# Shaping a minibinder against the acyl carrier protein AcpK

The target was AcpK, an acyl carrier protein of polyketide biosynthesis: MNEAEIFALIRAQLIEIVPEAADVEITLDHSMRDLGANSIDRMDVVITVQDELGIKVPNAELTRANDLRSLVELFSAHASAHA

The starting design was a helical minibinder of 91 residues: SKEEVKEAYEKVKKIIKERGLESSKEIRKAIREVLRELSHNNPALRYLVREGDGSELEEFVREVLEKIRDDPDLSEKVRENARRIIEFLRN

Folding the sequences together gives this model.
Amino acid sequence: MNEAEIFALIRAQLIEIVPEAADVEITLDHSMRDLGANSIDRMDVVITVQDELGIKVPNAELTRANDLRSLVELFSAHASAHA
Amino acid sequence: SKEEVKEAYEKVKKIIKERGLESSKEIRKAIREVLRELSHNNPALRYLVREGDGSELEEFVREVLEKIRDDPDLSEKVRENARRIIEFLRN
């Protein structure tokens, strides 16, 4: 799954969990927090995406991913390594 | 507080049983619904949901999940999924 597909997946899950996020055009420079996600919302997005990709990313790495670009790159790297 | 954790747990348990929820995603959704409901009427929980780094909210949710994990009235699948979510929160 390429980075564009991973971004689309994250966006879809974020909108499902935080419907207000659909009120703006979500970009790679946004953070989930900026889009209205509290820490439990962000946990839910990350767990769901990891399940869909079949990967597990250490929480320390997830904590350092401060925007959607970083998160996409992180998930992409782990999805490639998993294969 | 412990009383707030117990109230949240009981509401989540009720939703799980009434709707027959089992999956990790369903359990997490039930928790989000209960947190939203309780924060309307509880300033301490409203503060936790709104405030800063989120670590206190994560601890609160972990305690609720521990009660779910340990509840023999809930199915093994529910208890196992609660355990997995707890491991995510600790790591």

The site on AcpK was a largely helical surface, where the hydrophobic Ile40, Met43 and Ile47 lay among polar residues such as Ser39, Asp44 and Glu16. The starting binder faced the acidic groups with Lys25, Arg28 and Arg32 of its helix 2, while its helices 4 and 5 covered the hydrophobic patch. All structures and outcomes here were computed rather than measured, with each edit's effect inferred from a predicted interface.

## The contacts around AcpK's Ser39 and Ile47

The first variant combined V49L and F88Y. Val49, in binder helix 3, only grazed target Asn38, while Phe88, in helix 5, lay against target Met43, Val46, Ile47 and Leu62. Computed binding stayed about level, and the starting sequence remained the working design. The leucine still only brushed Asn38. The tyrosine rested on AcpK's Ile47 and Gln50 and hydrogen-bonded to its Asp51, perhaps an even trade of hydrophobic burial for polar contact.

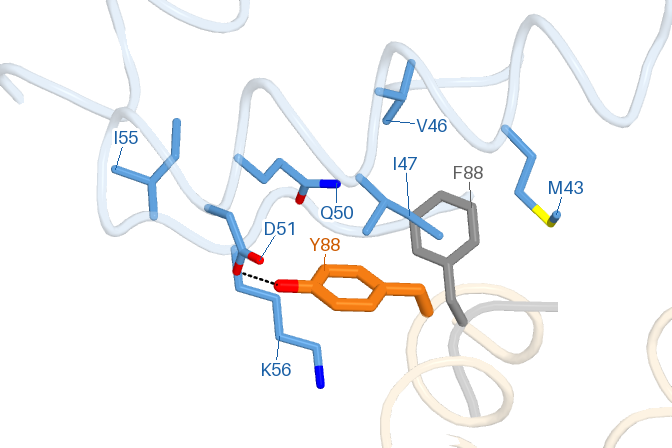
F88Y, with the old side chain in gray, the new one in orange and target residues, including Met43, Ile47 and Asp51, in blue. Here and below, any dashes link polar atoms that lie close in one sampled model; only those that persist from model to model count as bonds in the text.

V49L was next paired with R36N, which replaced a helix 2 arginine that had no stable partner on the target. Computed binding went up sharply, and both edits entered the working design. The binder shifted: Asn36 hydrogen-bonded to target Asn38, and Leu49 packed against target Ile40 while its backbone bonded to that of target Ser39. The binder's Leu35 also reached Ile40, and its Leu57 reached target Met43. A shorter residue at 36 may have let this edge settle closer, though neither edit was tested alone.

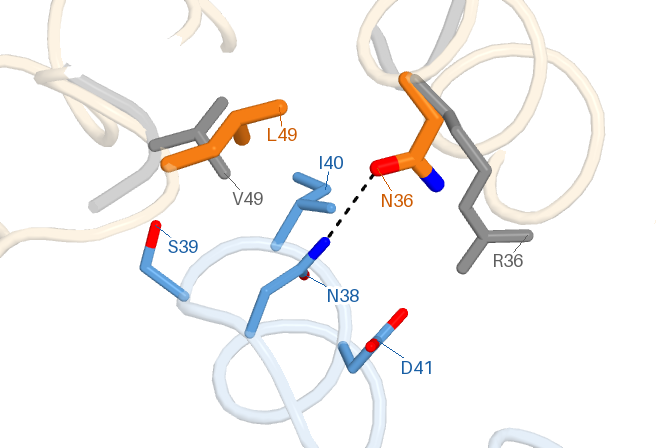
V49L and R36N beside target Asn38, Ser39 and Ile40, with the old binder laid onto the new pose.

L35Y and F88N changed the helix 2 leucine on target Ile40 and the phenylalanine that now lay across target Ile47, Gln50 and Asp51. The result was a large drop in computed binding. Tyr35 still met Ile40, but Asn88 kept only Ile47, and the backbone bonding to target Ser39 was partly lost. A small amide was probably a poor substitute for a broad ring, although the tyrosine may have contributed.

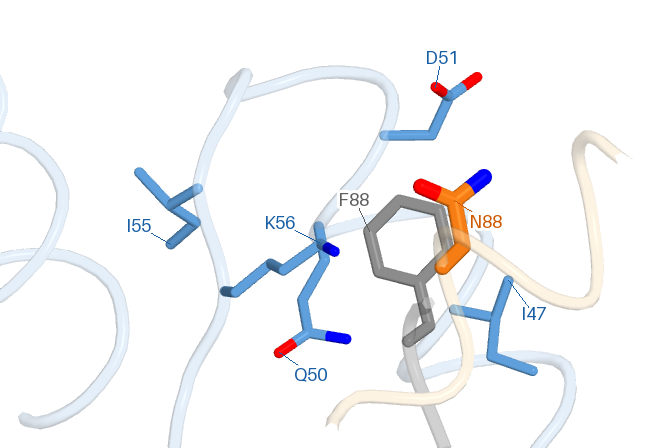
F88N near target Ile47, Gln50 and Asp51.

## The helices over AcpK's Ile40 and Asp44, and their flanks

R32W and V61W put tryptophans into binder helices 2 and 4. Arg32 had lain along target Ile17 and Ile40 and formed a salt bridge with Asp44, and Val61 had touched target Met43. Computed binding went down steeply. In a shifted pose, Trp32 offered Asp44 only a neutral hydrogen bond, Trp61 covered Ile40 and Met43, and the binder's Lys25 lost its partners. Extra hydrophobic contact apparently could not repay the lost charge pairing.

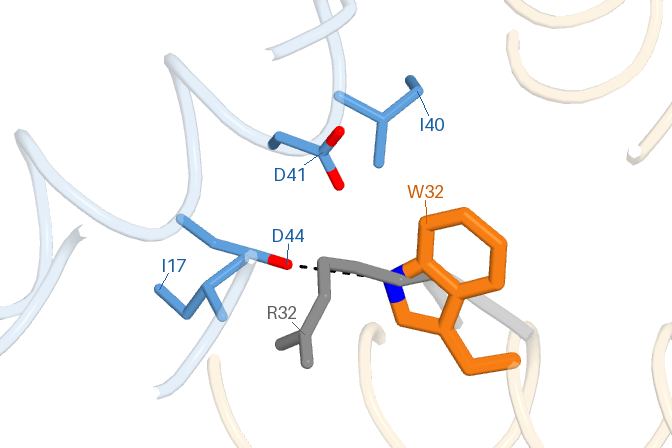
R32W among target Ile17, Ile40, Asp41 and Asp44.

L35F enlarged the leucine on target Ile40, and R90S shortened a residue in the binder's terminal loop that made a backbone hydrogen bond with target Lys56. Computed binding hardly moved, so neither edit was kept. Both contacts survived, suggesting that position 35 had room for a ring and that the arginine side chain at 90 added little.

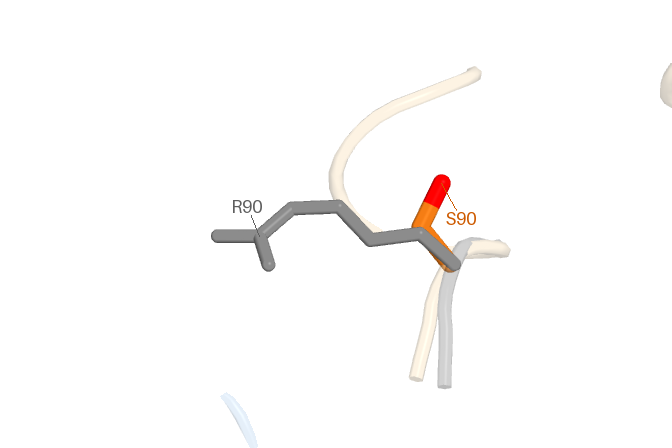
R90S, with no target residue close enough to be drawn.

K25S removed the helix 2 lysine that hydrogen-bonded to target Gln13 and paired with target Glu16, while G54Q added a side chain to a loop glycine just within reach of target Met43. Computed binding fell a long way. Ser25 made no lasting contact, and Gln54 merely skimmed the surface. Serine was probably too short to span the gap, though the loop may also have needed glycine's flexibility.

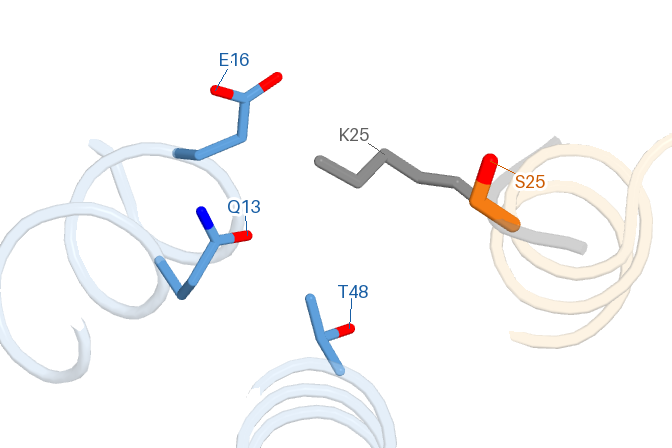
K25S with target Gln13, Glu16 and Thr48.

Another variant carried R32K, at the arginine paired with target Asp44, and L57K, at a helix 4 leucine nestled against target Ser39, Ile40 and Met43. Computed binding went down heavily, and the binder could no longer be placed reliably. Burying a charge at 57 would plausibly be costly, so this did not show whether lysine alone could serve at 32.

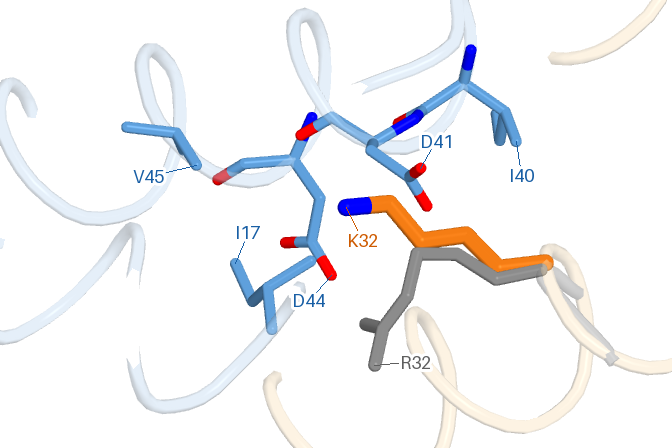
R32K near target Ile17, Ile40 and Asp44, with the variant laid onto the earlier design's pose.

R32M took the charge off the same arginine, and R84K altered the helix 5 residue that formed a salt bridge with target Asp51. Here too computed binding dropped greatly, leaving the docking uncertain. Methionine can mimic arginine's aliphatic stem but cannot pair with a carboxylate, which may account for part of the loss.

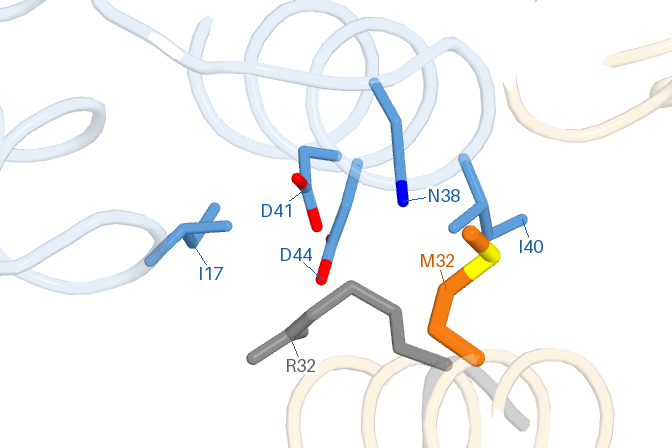
R32M near target Ile40, Asp41 and Asp44, with the variant superposed on the earlier design's pose.

R28V came with R50K. The binder's Arg28 had lain against target Ile47, paired with Asp44 and hydrogen-bonded to Thr48, while its Arg50, in helix 3, made a backbone hydrogen bond with target Arg33. Computed binding plunged, and no dependable arrangement emerged. Valine has neither arginine's reach nor its charge, making it the likelier cause.

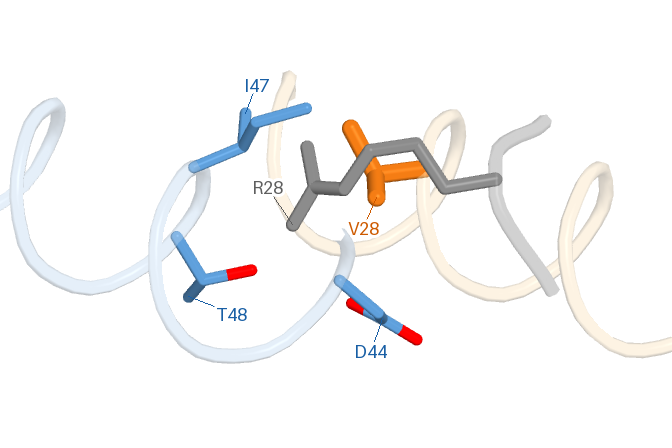
R28V facing target Asp44, Ile47 and Thr48.

R28E reversed the charge at that position, and G52W replaced a loop glycine lying at the fringe of target Arg33 and Arg42. Again computed binding went far down, with the complex too uncertain for contacts to be read. Glutamate would be expected to repel target Asp44, and the tryptophan may have crowded the loop.

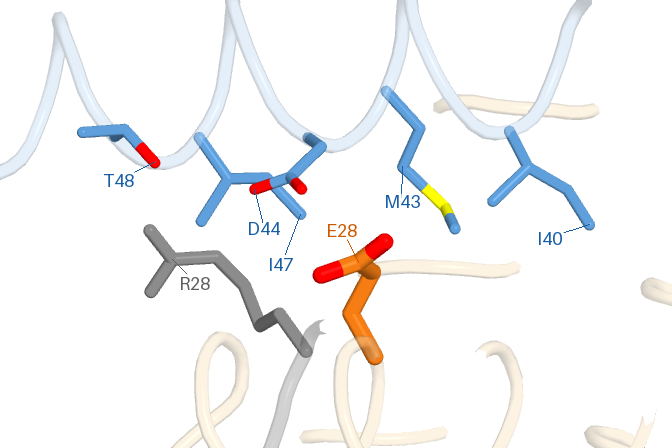
R28E with target Met43, Asp44, Ile47 and Thr48.

## The polar edge at AcpK's Gln13 and Glu16

K25H exchanged the lysine bound to target Gln13 and Glu16, and F88Y added a hydroxyl to the ring over target Ile47, Gln50 and Asp51. Computed binding went down by a wide margin. Tyr88 kept that packing and hydrogen-bonded to Asp51, but His25 scarcely reached Glu16. As with serine, the lost contacts at 25 seemed the more probable explanation.

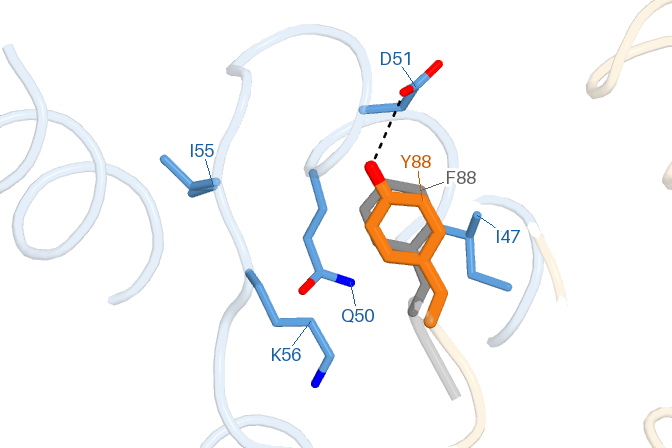
F88Y against target Ile47, Gln50, Asp51 and Lys56.

K25R changed the same lysine, alongside R90T at the backbone link to target Lys56. Computed binding was essentially unchanged, and the working design stood. Arg25 held the hydrogen bond to target Gln13 without the salt bridge to Glu16, and Thr90 only brushed Lys56. Taken with serine and histidine, this suggested that a long, positive side chain reaching Gln13 mattered more than that particular salt bridge.

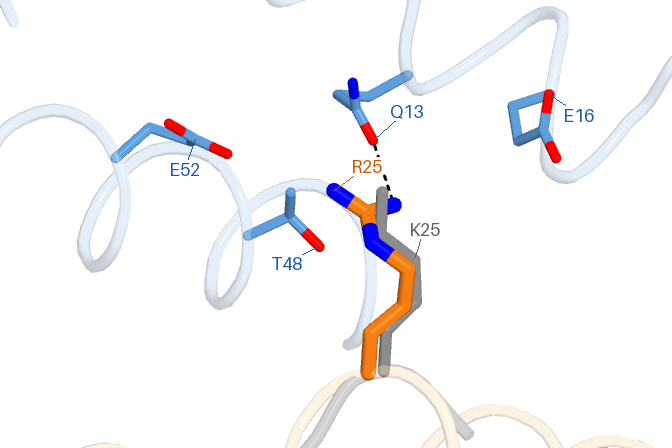
K25R beside target Gln13, Glu16 and Glu52.

## From AcpK's Asn38 loop across to Met43 and Asn59

R32L replaced the arginine on target Asp44, and L49R replaced the leucine on target Ser39 and Ile40. A severe fall in computed binding followed, with no trustworthy placement of the binder. Either mismatch could have been responsible, since the pair withdrew a charge from an acidic spot and introduced one at a hydrophobic spot.

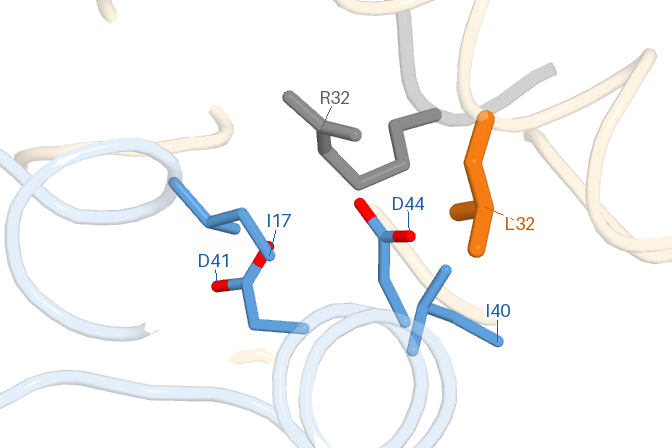
R32L among target Ile17, Ile40, Asp41 and Asp44.

N36K and L49S changed the asparagine bonded to target Asn38 and, again, the leucine beside target Ser39 and Ile40. Computed binding went down sharply. Lys36 only grazed target Ile17, Ser49 only grazed Asn38, and the binder's Leu57 came away from target Ser39 and Met43. Even the backbone bonds at 49 vanished, so the leucine's packing may have been holding the main chain in register.

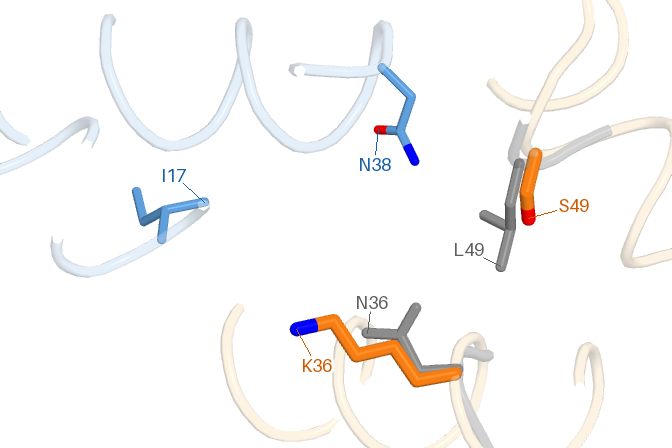
L49S and N36K near target Ile17 and Asn38, with the old binder laid onto the new pose.

S24K lengthened a helix 2 serine with no regular target contact, and V61L enlarged the valine on target Met43. Computed binding went down, though less drastically. Lys24 gained a salt bridge with target Asp51, and Leu61 touched target Ile40 as well as Met43. Those gains did not explain the decline, but Arg32's packing against target Asp44 and Arg90's bond to target Lys56 were lost, hinting at a disturbed fit.

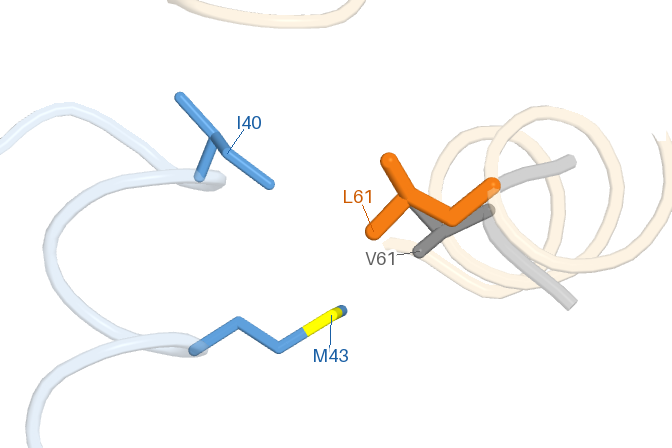
V61L next to target Ile40 and Met43.

R50Y replaced the arginine linked by a backbone bond to target Arg33, together with F88Y at the ring over target Ile47, Gln50 and Asp51. Computed binding went up, and both tyrosines joined the working design. Tyr50 lay against target Asn38 and hydrogen-bonded to it, while Tyr88 added a hydrogen bond to Asp51. Tyrosine plausibly suited these partly polar surfaces by offering both a flat face and a hydroxyl. Earlier variants with F88Y had brought no gain, but their other edits differed, so the credit could not be divided.

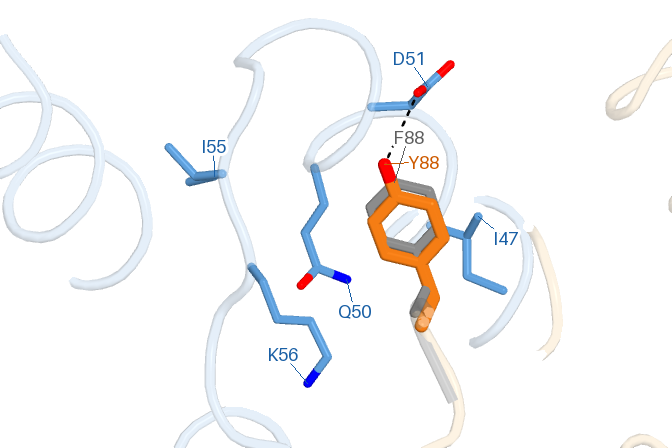
F88Y over target Ile47, Gln50 and Asp51.

E58K reversed the charge of a helix 4 glutamate resting on target Met43, and I85T changed a helix 5 isoleucine in marginal contact with target Ile47. Computed binding rose, and the pair was carried forward. Lys58 touched both Met43 and Asn59 of AcpK, Thr85 remained marginal, and the binder's Arg90 gained a backbone hydrogen bond with Asn59. A more positive binder may have suited this acidic target, although neither edit was isolated.

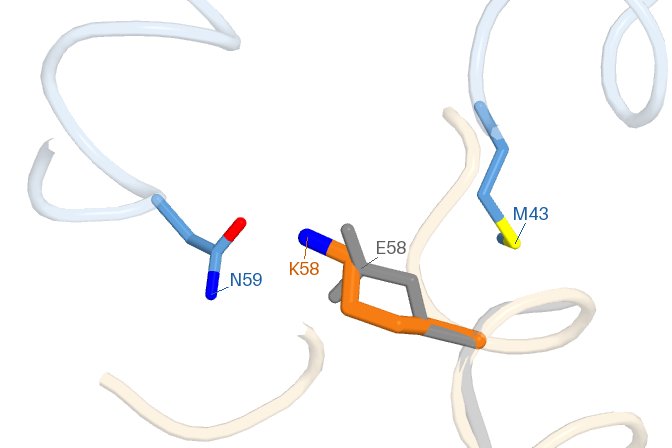
E58K with target Met43 and Asn59.

L49H and R90H placed histidines at the leucine on target Ser39 and Ile40 and at the arginine with backbone bonds to target Lys56 and Asn59. Computed binding fell steeply, and the edits were dropped. His49 touched target Asn38 and Ile40 but lost the bonds to Ser39, and neighbouring Tyr50 lost its hydrogen bond to Asn38. His90 kept only the link to Asn59. Because variants with serine or threonine at 90 had held level, the disruption around 49 was the likelier cause.

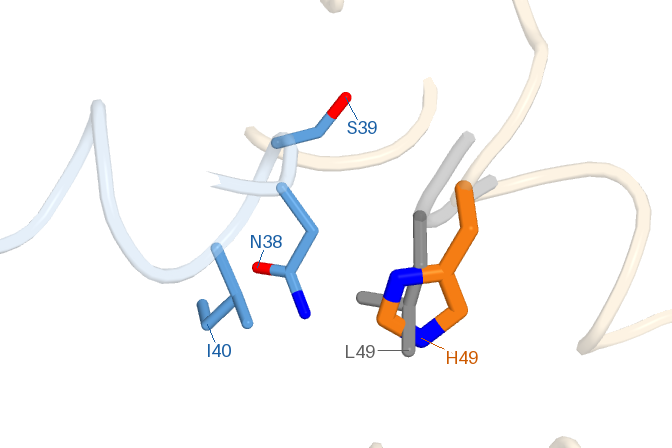
L49H beside target Asn38, Ser39 and Ile40.

## The interface as a whole

The best design carried R36N, V49L, R50Y, E58K, I85T and F88Y. Its computed binding was far above that of the start, and its interface was predicted with confidence.

Its sequence was: SKEEVKEAYEKVKKIIKERGLESSKEIRKAIREVLNELSHNNPALRYLLYEGDGSELKEFVREVLEKIRDDPDLSEKVRENARRTIEYLRN

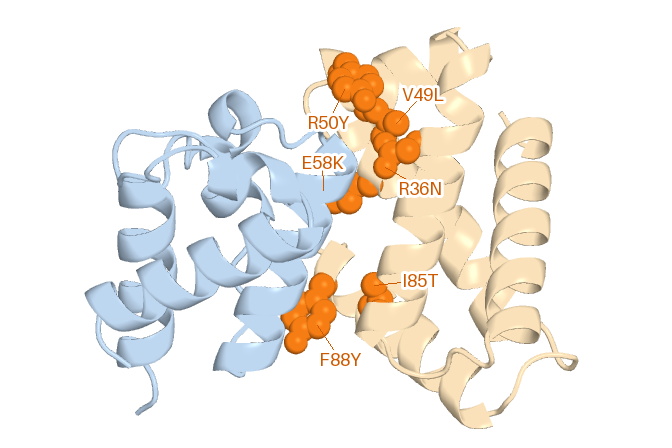
The whole final complex, with the target in pale blue, the binder in pale orange and the side chains that differ from the start as orange spheres.

The predictions favored a binder that met AcpK's acidic residues with long, positive side chains. Arg28 and Arg32 converged on target Asp44, Arg84 paired with target Asp51, and lysine or arginine at 25 reached target Gln13. Beside these, the binder's Leu35, Leu49, Leu57, Val61 and Leu89 gave hydrophobic cover to target Ile40 and Met43. At one edge, the favored arrangement had Asn36 and Tyr50 bonded to target Asn38 and the Leu49 backbone paired with target Ser39. At the other, it had an aromatic ring at 88 over target Ile47, with Lys58 reaching target Asn59.

The changes to avoid, as far as paired edits could show, were replacing Arg28 or Arg32, shortening residue 25, putting polar or charged side chains at 49 or 57, and giving up the ring at 88. Position 90 appeared more forgiving. Extra contact was not enough in itself: both variants with a bulkier residue at 61 touched more of the hydrophobic patch, yet their predicted binding went down.